# Mutating an antibody Fv against a DUF7674 protein

The starting design is an antibody Fv whose loops lie across a mostly helical patch of the target, a DUF7674 domain-containing protein from Candidatus Methanoperedens nitroreducens.

Target sequence: MIYCEIVNILLGRFPHYLASSEIEHCDFDLPHVVYANFGRYFNRIVSEANNPISNPEIVEICKFLDEMAVSEDKNVVDLLGAGFFEAVISDKKPTVEKSLKTLNALLHEDAKRVLKQVAE

Starting design: VH: QVQLVESGGGVVQPGRSLRLSCAASGFTIKDTFMHWVRQAPGKGLEWVAVMVGRQIYKDYVDSVKGRFTISRDNSKNTLYLQMNRLRAEDTAVYYCARSLFPSGYSSDYYYYDSLDVWGQGTTVTVSS VL: DIQMTQSPSSLSASVGDRVTITCRASQGIYNGLGWYQQKPGKAPKRLIYAADNLASGVPSRFSGSGSGTEFTLTISSVQPEDFVTYYCLQDFTLLYTFGGGTKVEIK

In silico complex, binder last:
Amino acid sequence: MIYCEIVNILLGRFPHYLASSEIEHCDFDLPHVVYANFGRYFNRIVSEANNPISNPEIVEICKFLDEMAVSEDKNVVDLLGAGFFEAVISDKKPTVEKSLKTLNALLHEDAKRVLKQVAE
Amino acid sequence: QVQLVESGGGVVQPGRSLRLSCAASGFTIKDTFMHWVRQAPGKGLEWVAVMVGRQIYKDYVDSVKGRFTISRDNSKNTLYLQMNRLRAEDTAVYYCARSLFPSGYSSDYYYYDSLDVWGQGTTVTVSS
Amino acid sequence: DIQMTQSPSSLSASVGDRVTITCRASQGIYNGLGWYQQKPGKAPKRLIYAADNLASGVPSRFSGSGSGTEFTLTISSVQPEDFVTYYCLQDFTLLYTFGGGTKVEIK
């Protein structure tokens, strides 16, 4: 993954996000805004899910976050933390608790390390 | 009442250009995913391109990247495919089709309501 | 890029037969698969979406099953109008991929 392609890669992988209200007014030239709204989108679908860890889209999002965490492009790893994870933890306490539980169940260790740095 | 009508097909020489149109009625194209799909004579279906959203997202099959451009005119509710540097292998019937945005159902399952409405197609023949 | 392998490429059946067509995805796509019917000279028509949901106005003799990488379209009792071509479509990503098609011919 390369930072200059990361918005297009995201939107092609997650058409439900591309169709969502969270992205409706985003400038696609602003990766941190797109990924912050993706964090808000993640929180919404997790809060609506009966069993998030078996939800196909939530599982695929977590696989994508794992791919970001192992990127050789440091700007991609920074985007994961400062864009996506910062948005996830900046919500109402019950929502954040459910999202963190879901992320801890599904993420591999490299992505968990980035999440822990942001959450602390 | 929902309808898609393609036009602009024809016979052209290799290296020339053509612009296809797809007029939509009964729905607003900017609120859906809009696709082009083609079918070469005697062959299967091939996805070509997609366009969606107010902040325009576009993508293409590799074989047409850099040659084809998908676009729309929201005031005319019309989708376009600009085809440049046409090749013999671009000979096909071209369909436009829509995919709906996800509708509400159980959050533990999701689905994509894809290619539910198709136009009749317009024929492009690229020959010497 | 997700490859779809549809089989068989053609089959012969008599009216009233049970017909089964399969698609295999090169990777897991959950339920992101549709089935389409195409009559000669006409646009495709959607039969099944999300692997097993019957589209509006489609006869109940059509059914879909499967998830992950293996998917099946079944016609429980094939009718004269069903001797046409069928395609699967993966729509799990925006880069859609069709199967190669199956022509159902009268025996």
């Amino acid at each position: 993954m390369i930072y200059c392609e990361i918005v297009n890669i995201l939107l092609g992988r997650f058409p439900h996000y591309l169709a969502s209200s969270e992205i409706e007014h985003c400038d696609f030239d602003l990766p941190h805004v797109v990924y912050a709204n993706f964090g808000r989108y993640f929180n919404r679908i997790v809060s609506e899910a009966n069993n998030p860890i078996s939800n196909p889209e939530i599982v695929e999002i977590c696989k994508f976050l794992d791919e970001m965490a192992v990127s050789e492009d440091k700007n991609v790893v920074d985007l994961l933390g400062a864009g996506f994870f910062e948005a996830v933890i900046s919500d109402k306490k019950p929502t954040v608790e459910k999202s963190l539980k879901t992320l801890n169940a599904l993420l591999h260790e490299d992505a968990k390390r980035v999440l822990k740095q942001v959450a602390e | 009442q929902v309808q898609l009508v393609e036009s602009g097909g024809g016979v052209v020489q290799p290296g020339r250009s053509l612009r296809l149109s797809c007029a939509a009625s009964g729905f607003t194209i900017k609120d859906t995913f809009m696709h082009w799909v083609r079918q070469a004579p005697g062959k299967g279906l091939e996805w070509v391109a997609v366009m969606v959203g107010r902040q325009i997202y576009k993508d293409y099959v590799d074989s047409v990247k850099g040659r084809f451009t998908i676009s729309r005119d929201n005031s005319k509710n019309t989708l376009y495919l600009q085809m440049n540097r046409l090749r013999a292998e671009d000979t096909a019937v071209y369909y436009c089709a829509r995919s709906l945005f996800p509708s509400g159902y159980s959050s533990d399952y999701y689905y994509y309501d894809s290619l539910d409405v198709w136009g009749q197609g317009t024929t492009v023949t690229v020959s010497s | 890029d997700i490859q779809m392998t549809q089989s068989p490429s053609s089959l012969s059946a008599s009216v009233g037969d049970r017909v089964t067509i399969t698609c295999r995805a090169s990777q897991g796509i959950y339920n992101g698969l549709g089935w389409y019917q195409q009559k000669p000279g006409k646009a495709p028509k959607r039969l099944i979406y999300a692997a097993d949901n019957l589209a509006s106005g489609v006869p109940s003799r059509f059914s879909g099953s499967g998830s992950g990488t293996e998917f099946t379209l079944t016609i429980s009792s094939v009718q004269p109008e069903d001797f046409v071509t069928y395609y699967c479509l993966q729509d799990f990503t925006l880069l859609y991929t069709f199967g190669g098609g199956t022509k159902v011919e009268i025996k």

Numbering is sequential along each chain, and binder residues are labelled heavy or light. Heavy Phe33, Val52 and Tyr57 gather around target Leu18. The heavy CDR3 loop reaches from target His16 to Asn50 and Pro56, while the light chain meets target Gly12 and Glu60.

All structures and outcomes here are computed predictions, not measurements. Each variant is compared with the baseline, the best design so far.

## Heavy Arg54Asn, Tyr57Met and Ser106Ile

Heavy Arg54 grazes target Glu24 and His25, heavy Tyr57 rests on target Leu11, Leu18 and Phe28, and heavy Ser106 has no lasting contact. Predicted affinity sinks far below the baseline. No reliable pose emerges. Losing a broad ring from a hydrophobic patch is a plausible cause, though the mutations cannot be separated.

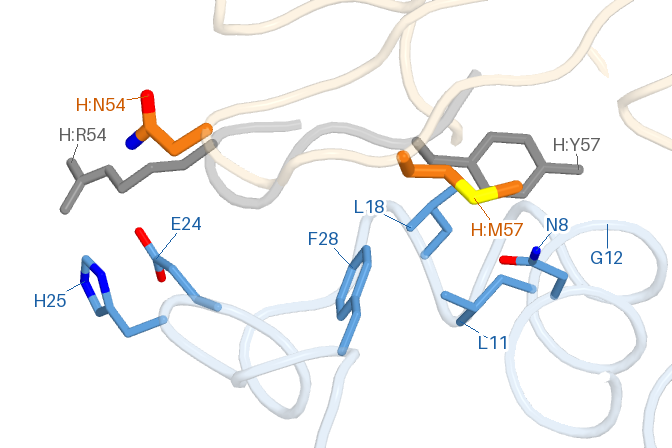
Heavy Tyr57Met and Arg54Asn near target Leu11, Leu18, Glu24 and Phe28, with old side chains gray, new ones orange and target residues blue. Each close-up shows one of several predicted models, with close polar atoms joined by dashes; the discussion ignores those that don't recur across predictions.

## Heavy Gln55Met and Ser106Tyr, light Leu94Tyr

Heavy Gln55 touches target Cys26 and Phe28, and heavy Ser106 is free. Light Leu94 lies against target Gly12 and Pro15, with a backbone hydrogen bond to Gly12. Predicted binding is severely impaired. The complex cannot be placed with confidence; perhaps tyrosine is too bulky where the two backbones meet.

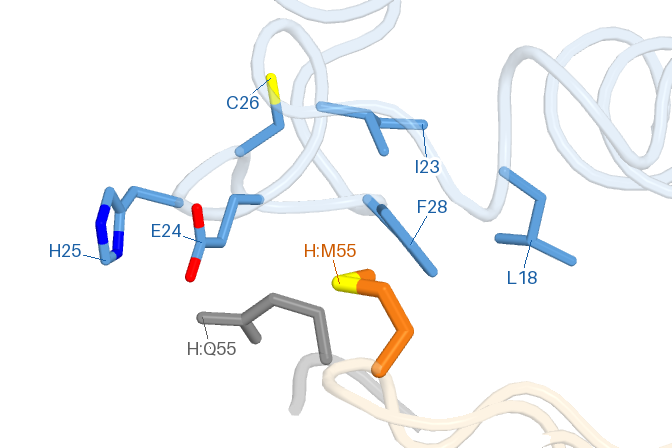
Heavy Gln55Met, overlaid on the earlier design's pose, near target Cys26 and Phe28.

## Heavy Phe33Leu, Arg54Phe and Tyr57Lys

Heavy Phe33 covers target Pro15, Leu18 and Ala19, heavy Arg54 skims target Glu24, and heavy Tyr57 also covers Leu18. The model suggests much lower affinity than before. The pose is uncertain, but removing two rings around target Leu18 and introducing a charge probably undermines hydrophobic packing.

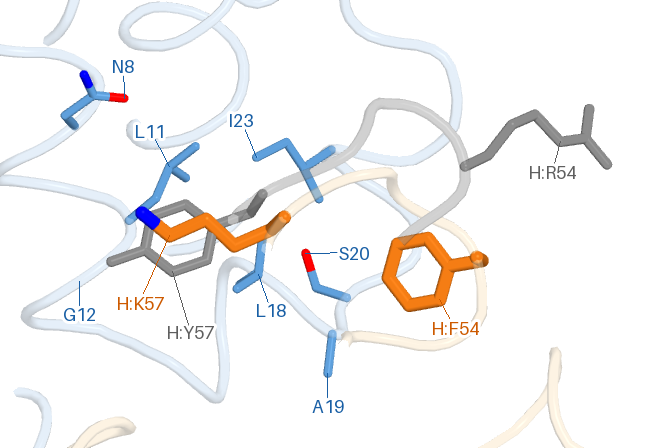
Heavy Tyr57Lys and Arg54Phe near target Leu11, Leu18 and Ala19.

## Heavy Gln55Asn and Tyr110Leu

Heavy Gln55 meets target Cys26 and Phe28, while heavy Tyr110 sits against target His16, Pro56 and Glu57. The predicted hold on the target tightens, and both mutations enter the baseline.

Heavy Leu110 keeps all three partners, so a ring seems unnecessary there. Heavy Asn55 retains target Phe28, and its neighbours gain contacts: heavy Arg54 with target Glu24, and heavy Ile56 with Phe28. The shorter amide may let CDR2 settle closer, although either mutation could explain the gain.

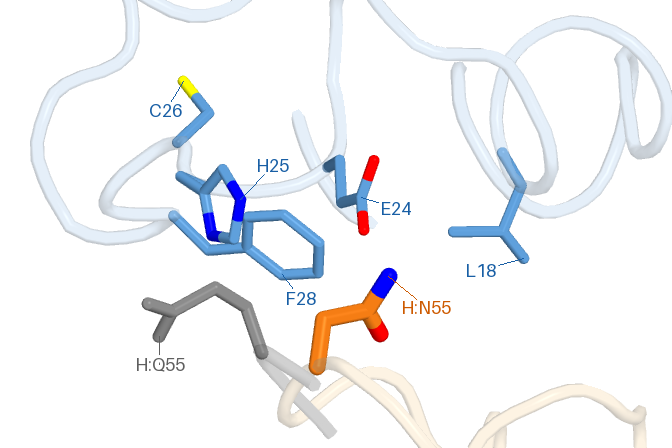
Heavy Gln55Asn near target Leu18, Cys26 and Phe28.

## Heavy Asn55Thr and Ser107Arg

Heavy Asn55 touches target Phe28. Heavy Ser107 lies against target Glu48 and hydrogen-bonds to its backbone, while its own backbone bonds to target Asn55. Computed affinity comes out about even, so the baseline stays.

Heavy Thr55 still touches Phe28. Heavy Arg107 loses the Glu48 hydrogen bond but keeps the other contacts. Placing a positive charge near this glutamate brings no evident benefit.

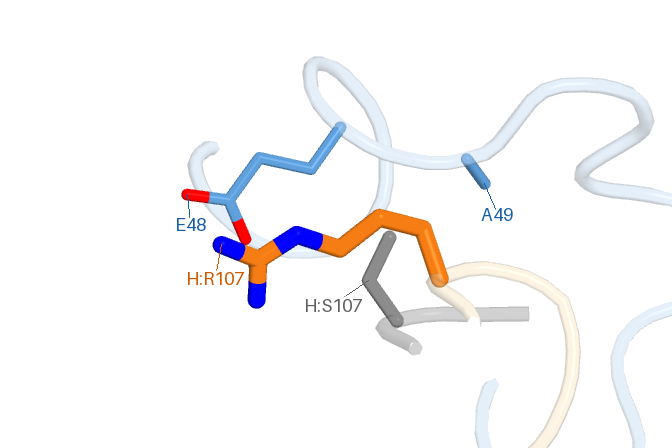
Heavy Ser107Arg near target Glu48 and Ala49.

## Heavy Tyr57Pro, Tyr109Phe and Leu110Ala

Heavy Tyr57 covers the target Leu18 patch, heavy Tyr109 brushes target Asn55, and heavy Leu110 spans target His16, Pro56 and Glu57. This variant is expected to fall far short of the baseline in binding. It has no dependable pose. Proline and alanine both remove packing surface, and proline may also distort the CDR2 backbone.

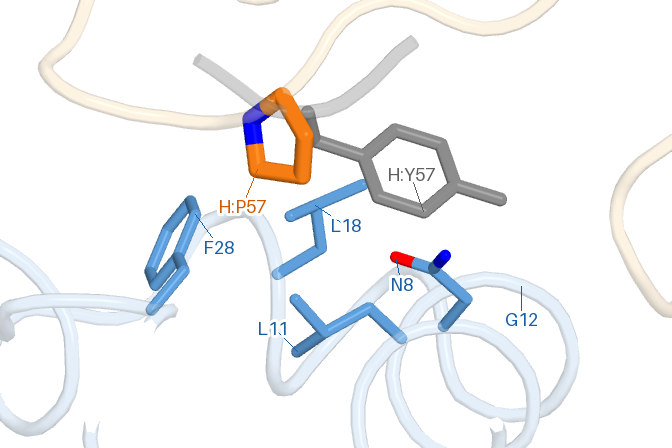
Heavy Tyr57Pro near target Leu11, Leu18 and Phe28.

## Heavy Phe101Tyr and Ser106Lys, light Thr93Gln

Heavy Phe101 rests on target Ala19, heavy Ser106 has no steady partner, and light Thr93 grazes target Gly12 and Arg13. Affinity probably rises above the baseline in the model, and all three mutations are carried forward.

Light Gln93 now lies against target Arg13, plausibly because it reaches farther. Heavy Tyr101 keeps Ala19, and heavy Lys106 remains free. However, heavy Arg54 and Ser107 lose hydrogen bonds to the target backbone, and light Leu94 leaves target Pro15, so contacts only partly explain the gain.

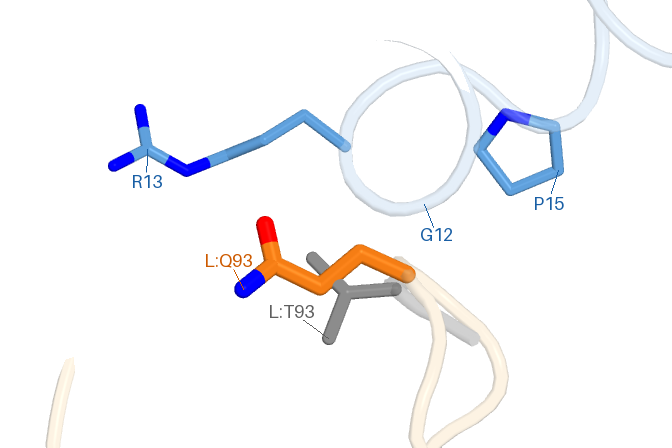
Light Thr93Gln near target Gly12, Arg13 and Pro15.

## Heavy Asp31Glu, Pro102Tyr and Asp108Asn

Heavy Asp31 has no lasting contact, heavy Pro102 nestles against target His16 and Ala19, and heavy Asp108 touches target Asn50. Modelled binding is greatly impaired.

Heavy Glu31 stays free, heavy Tyr102 only skims His16, and heavy Asn108 merely brushes target Asn51 and Asn55. New contacts with target Pro15 and Ser20 do not compensate. Proline's compact, rigid ring may be what seats this part of CDR3.

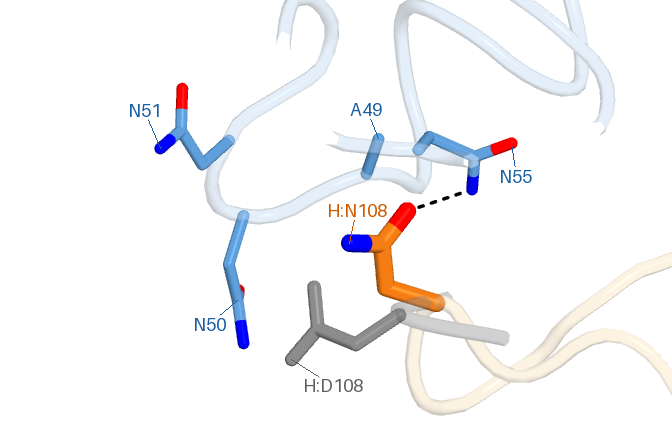
Heavy Asp108Asn near target Asn50, Asn51 and Asn55.

## Heavy Asp108Asn, light Gly32Tyr

Heavy Asp108 touches target Asn50, while light Gly32 has no steady partner. The model puts affinity much lower than before.

Heavy Asn108 hydrogen-bonds with target Asn51 and Asn55, heavy Tyr105 bonds to target Glu48, and light Tyr32 reaches target His16. Yet heavy Tyr111 loses its backbone hydrogen bond to His16, and heavy Leu110 leaves target Glu57. The added ring may displace CDR3, so that new contacts come at the expense of more useful ones.

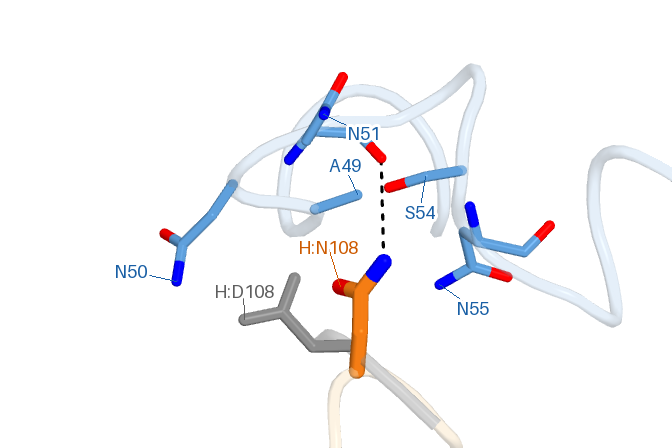
Heavy Asp108Asn beside target Asn50, Asn51, Ser54 and Asn55.

## Heavy Arg54Tyr, Ile56Phe and Pro102Val

These heavy residues touch, respectively, target Glu24, Phe28, and His16 with Ala19. The predicted hold becomes looser.

Heavy Tyr54 keeps Glu24 and adds a hydrogen bond to the Ala19 backbone, but heavy Phe56 and Val102 make only glancing contacts. Poorer packing probably outweighs the new bond.

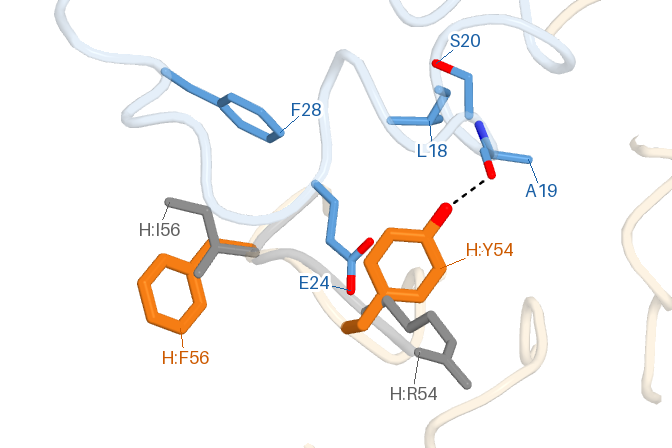
Heavy Arg54Tyr and Ile56Phe near target Ala19, Glu24 and Phe28.

## Heavy Tyr57Thr and Tyr105Lys

Heavy Tyr57 spans target Leu11, Leu18 and Phe28, whereas heavy Tyr105 just brushes target Glu48. Computed affinity comes out far behind the baseline. No convincing pose is found. Threonine is probably too small for the patch, consistent with the other variants lacking this ring.

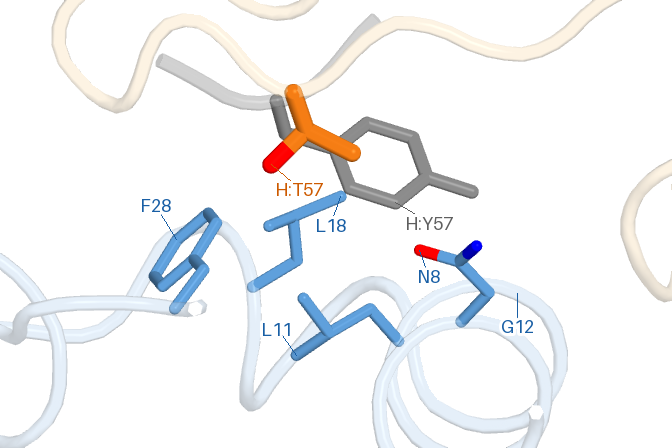
Heavy Tyr57Thr near target Leu11, Leu18 and Phe28.

## Heavy Phe33Leu, Ser107Lys and Asp108Gln

Heavy Phe33 covers target Leu18 and Ala19, the heavy Ser107 backbone bonds to target Asn55, and heavy Asp108 meets target Asn50. Binding is expected to fall far short of the baseline, and the pose is unresolved. Since arginine was tolerated at heavy 107, suspicion falls more on the lost ring or the longer Gln108.

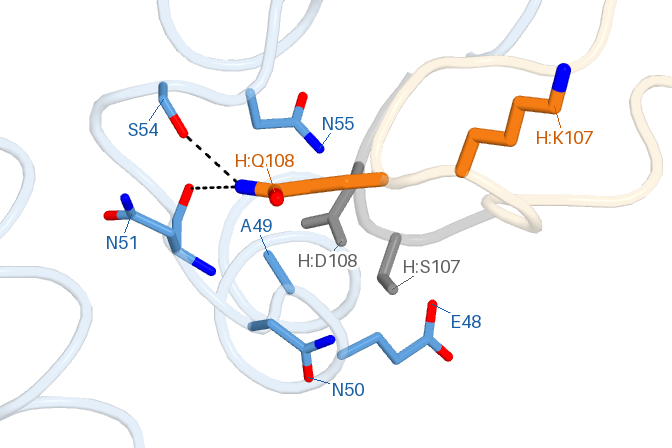
Heavy Asp108Gln and Ser107Lys near target Glu48, Asn50 and Asn55.

## Heavy Arg54Lys, Ile56Gly and Asp108Asn

These heavy residues touch target Glu24, Phe28 and Asn50, respectively. Predicted affinity stays roughly level, and the baseline is retained.

Heavy Lys54 preserves both the charge and the Glu24 contact. Heavy Gly56 and Asn108 make only faint contacts, while heavy Asn55 gains target Glu24. Asp108Asn can thus be tolerated, suggesting that its companion mutations drove the earlier losses.

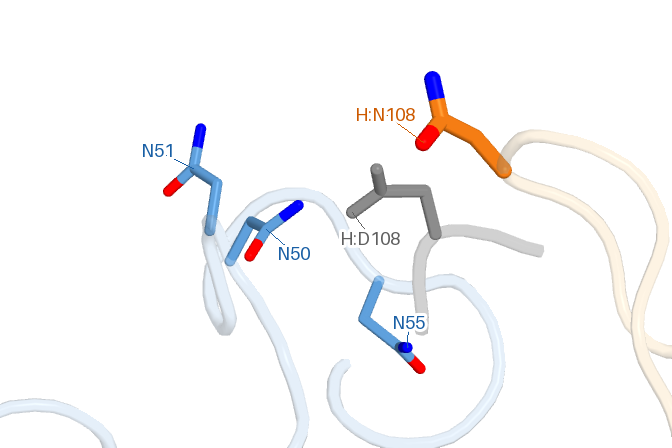
Heavy Asp108Asn near target Asn50, Asn51 and Asn55.

## Heavy Tyr112Arg, light Tyr30Leu

Heavy Tyr112 rests on target His16. Light Tyr30 lies against target Pro56 and Glu60 and hydrogen-bonds to the latter. Predicted binding is impaired.

Heavy Arg112 hydrogen-bonds to His16, but light Leu30 scarcely reaches its partners, and heavy Asp108 leaves target Asn50. Leucine lacks tyrosine's reach and hydroxyl, which may explain the decline.

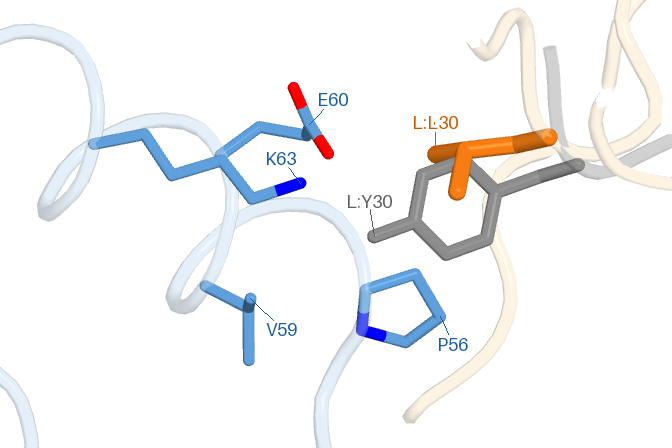
Light Tyr30Leu near target Pro56, Val59, Glu60 and Lys63.

## What this target wants from a binder

The best design carries heavy Gln55Asn, Phe101Tyr, Ser106Lys and Tyr110Leu, with light Thr93Gln. It is predicted to bind far better than the start, with moderate confidence in its interface.

Final design: VH: QVQLVESGGGVVQPGRSLRLSCAASGFTIKDTFMHWVRQAPGKGLEWVAVMVGRNIYKDYVDSVKGRFTISRDNSKNTLYLQMNRLRAEDTAVYYCARSLYPSGYKSDYLYYDSLDVWGQGTTVTVSS VL: DIQMTQSPSSLSASVGDRVTITCRASQGIYNGLGWYQQKPGKAPKRLIYAADNLASGVPSRFSGSGSGTEFTLTISSVQPEDFVTYYCLQDFQLLYTFGGGTKVEIK

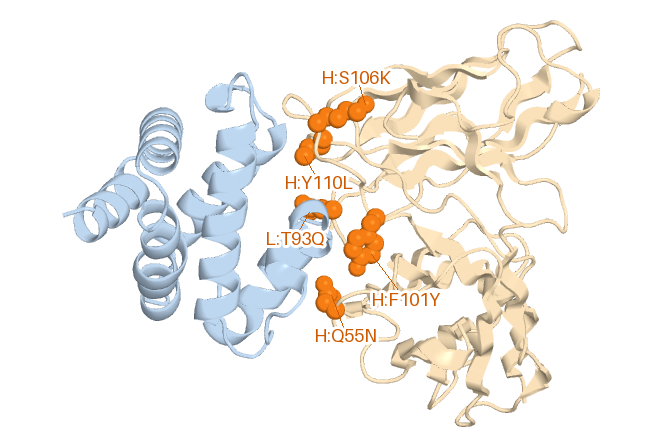
The final complex, with the target pale blue, the binder pale orange and side chains that differ from the start as orange spheres.

Because mutations came in groups, preferences at single positions are inferences. The predictions favor keeping aromatic rings at heavy 33 and 57 around target Leu18, proline at heavy 102 against target His16 and Ala19, and tyrosine at light 30 for target Glu60. They also favor a short polar residue at heavy 55, leucine at heavy 110, and glutamine at light 93 to reach target Arg13.

Heavy 54 appears to accept lysine or arginine, and heavy 107 and 108 allow some variation. Avoid stripping rings from the Leu18 patch, or adding bulk at light 32 and 94, where it may disturb the backbone hydrogen bonds to target His16 and Gly12.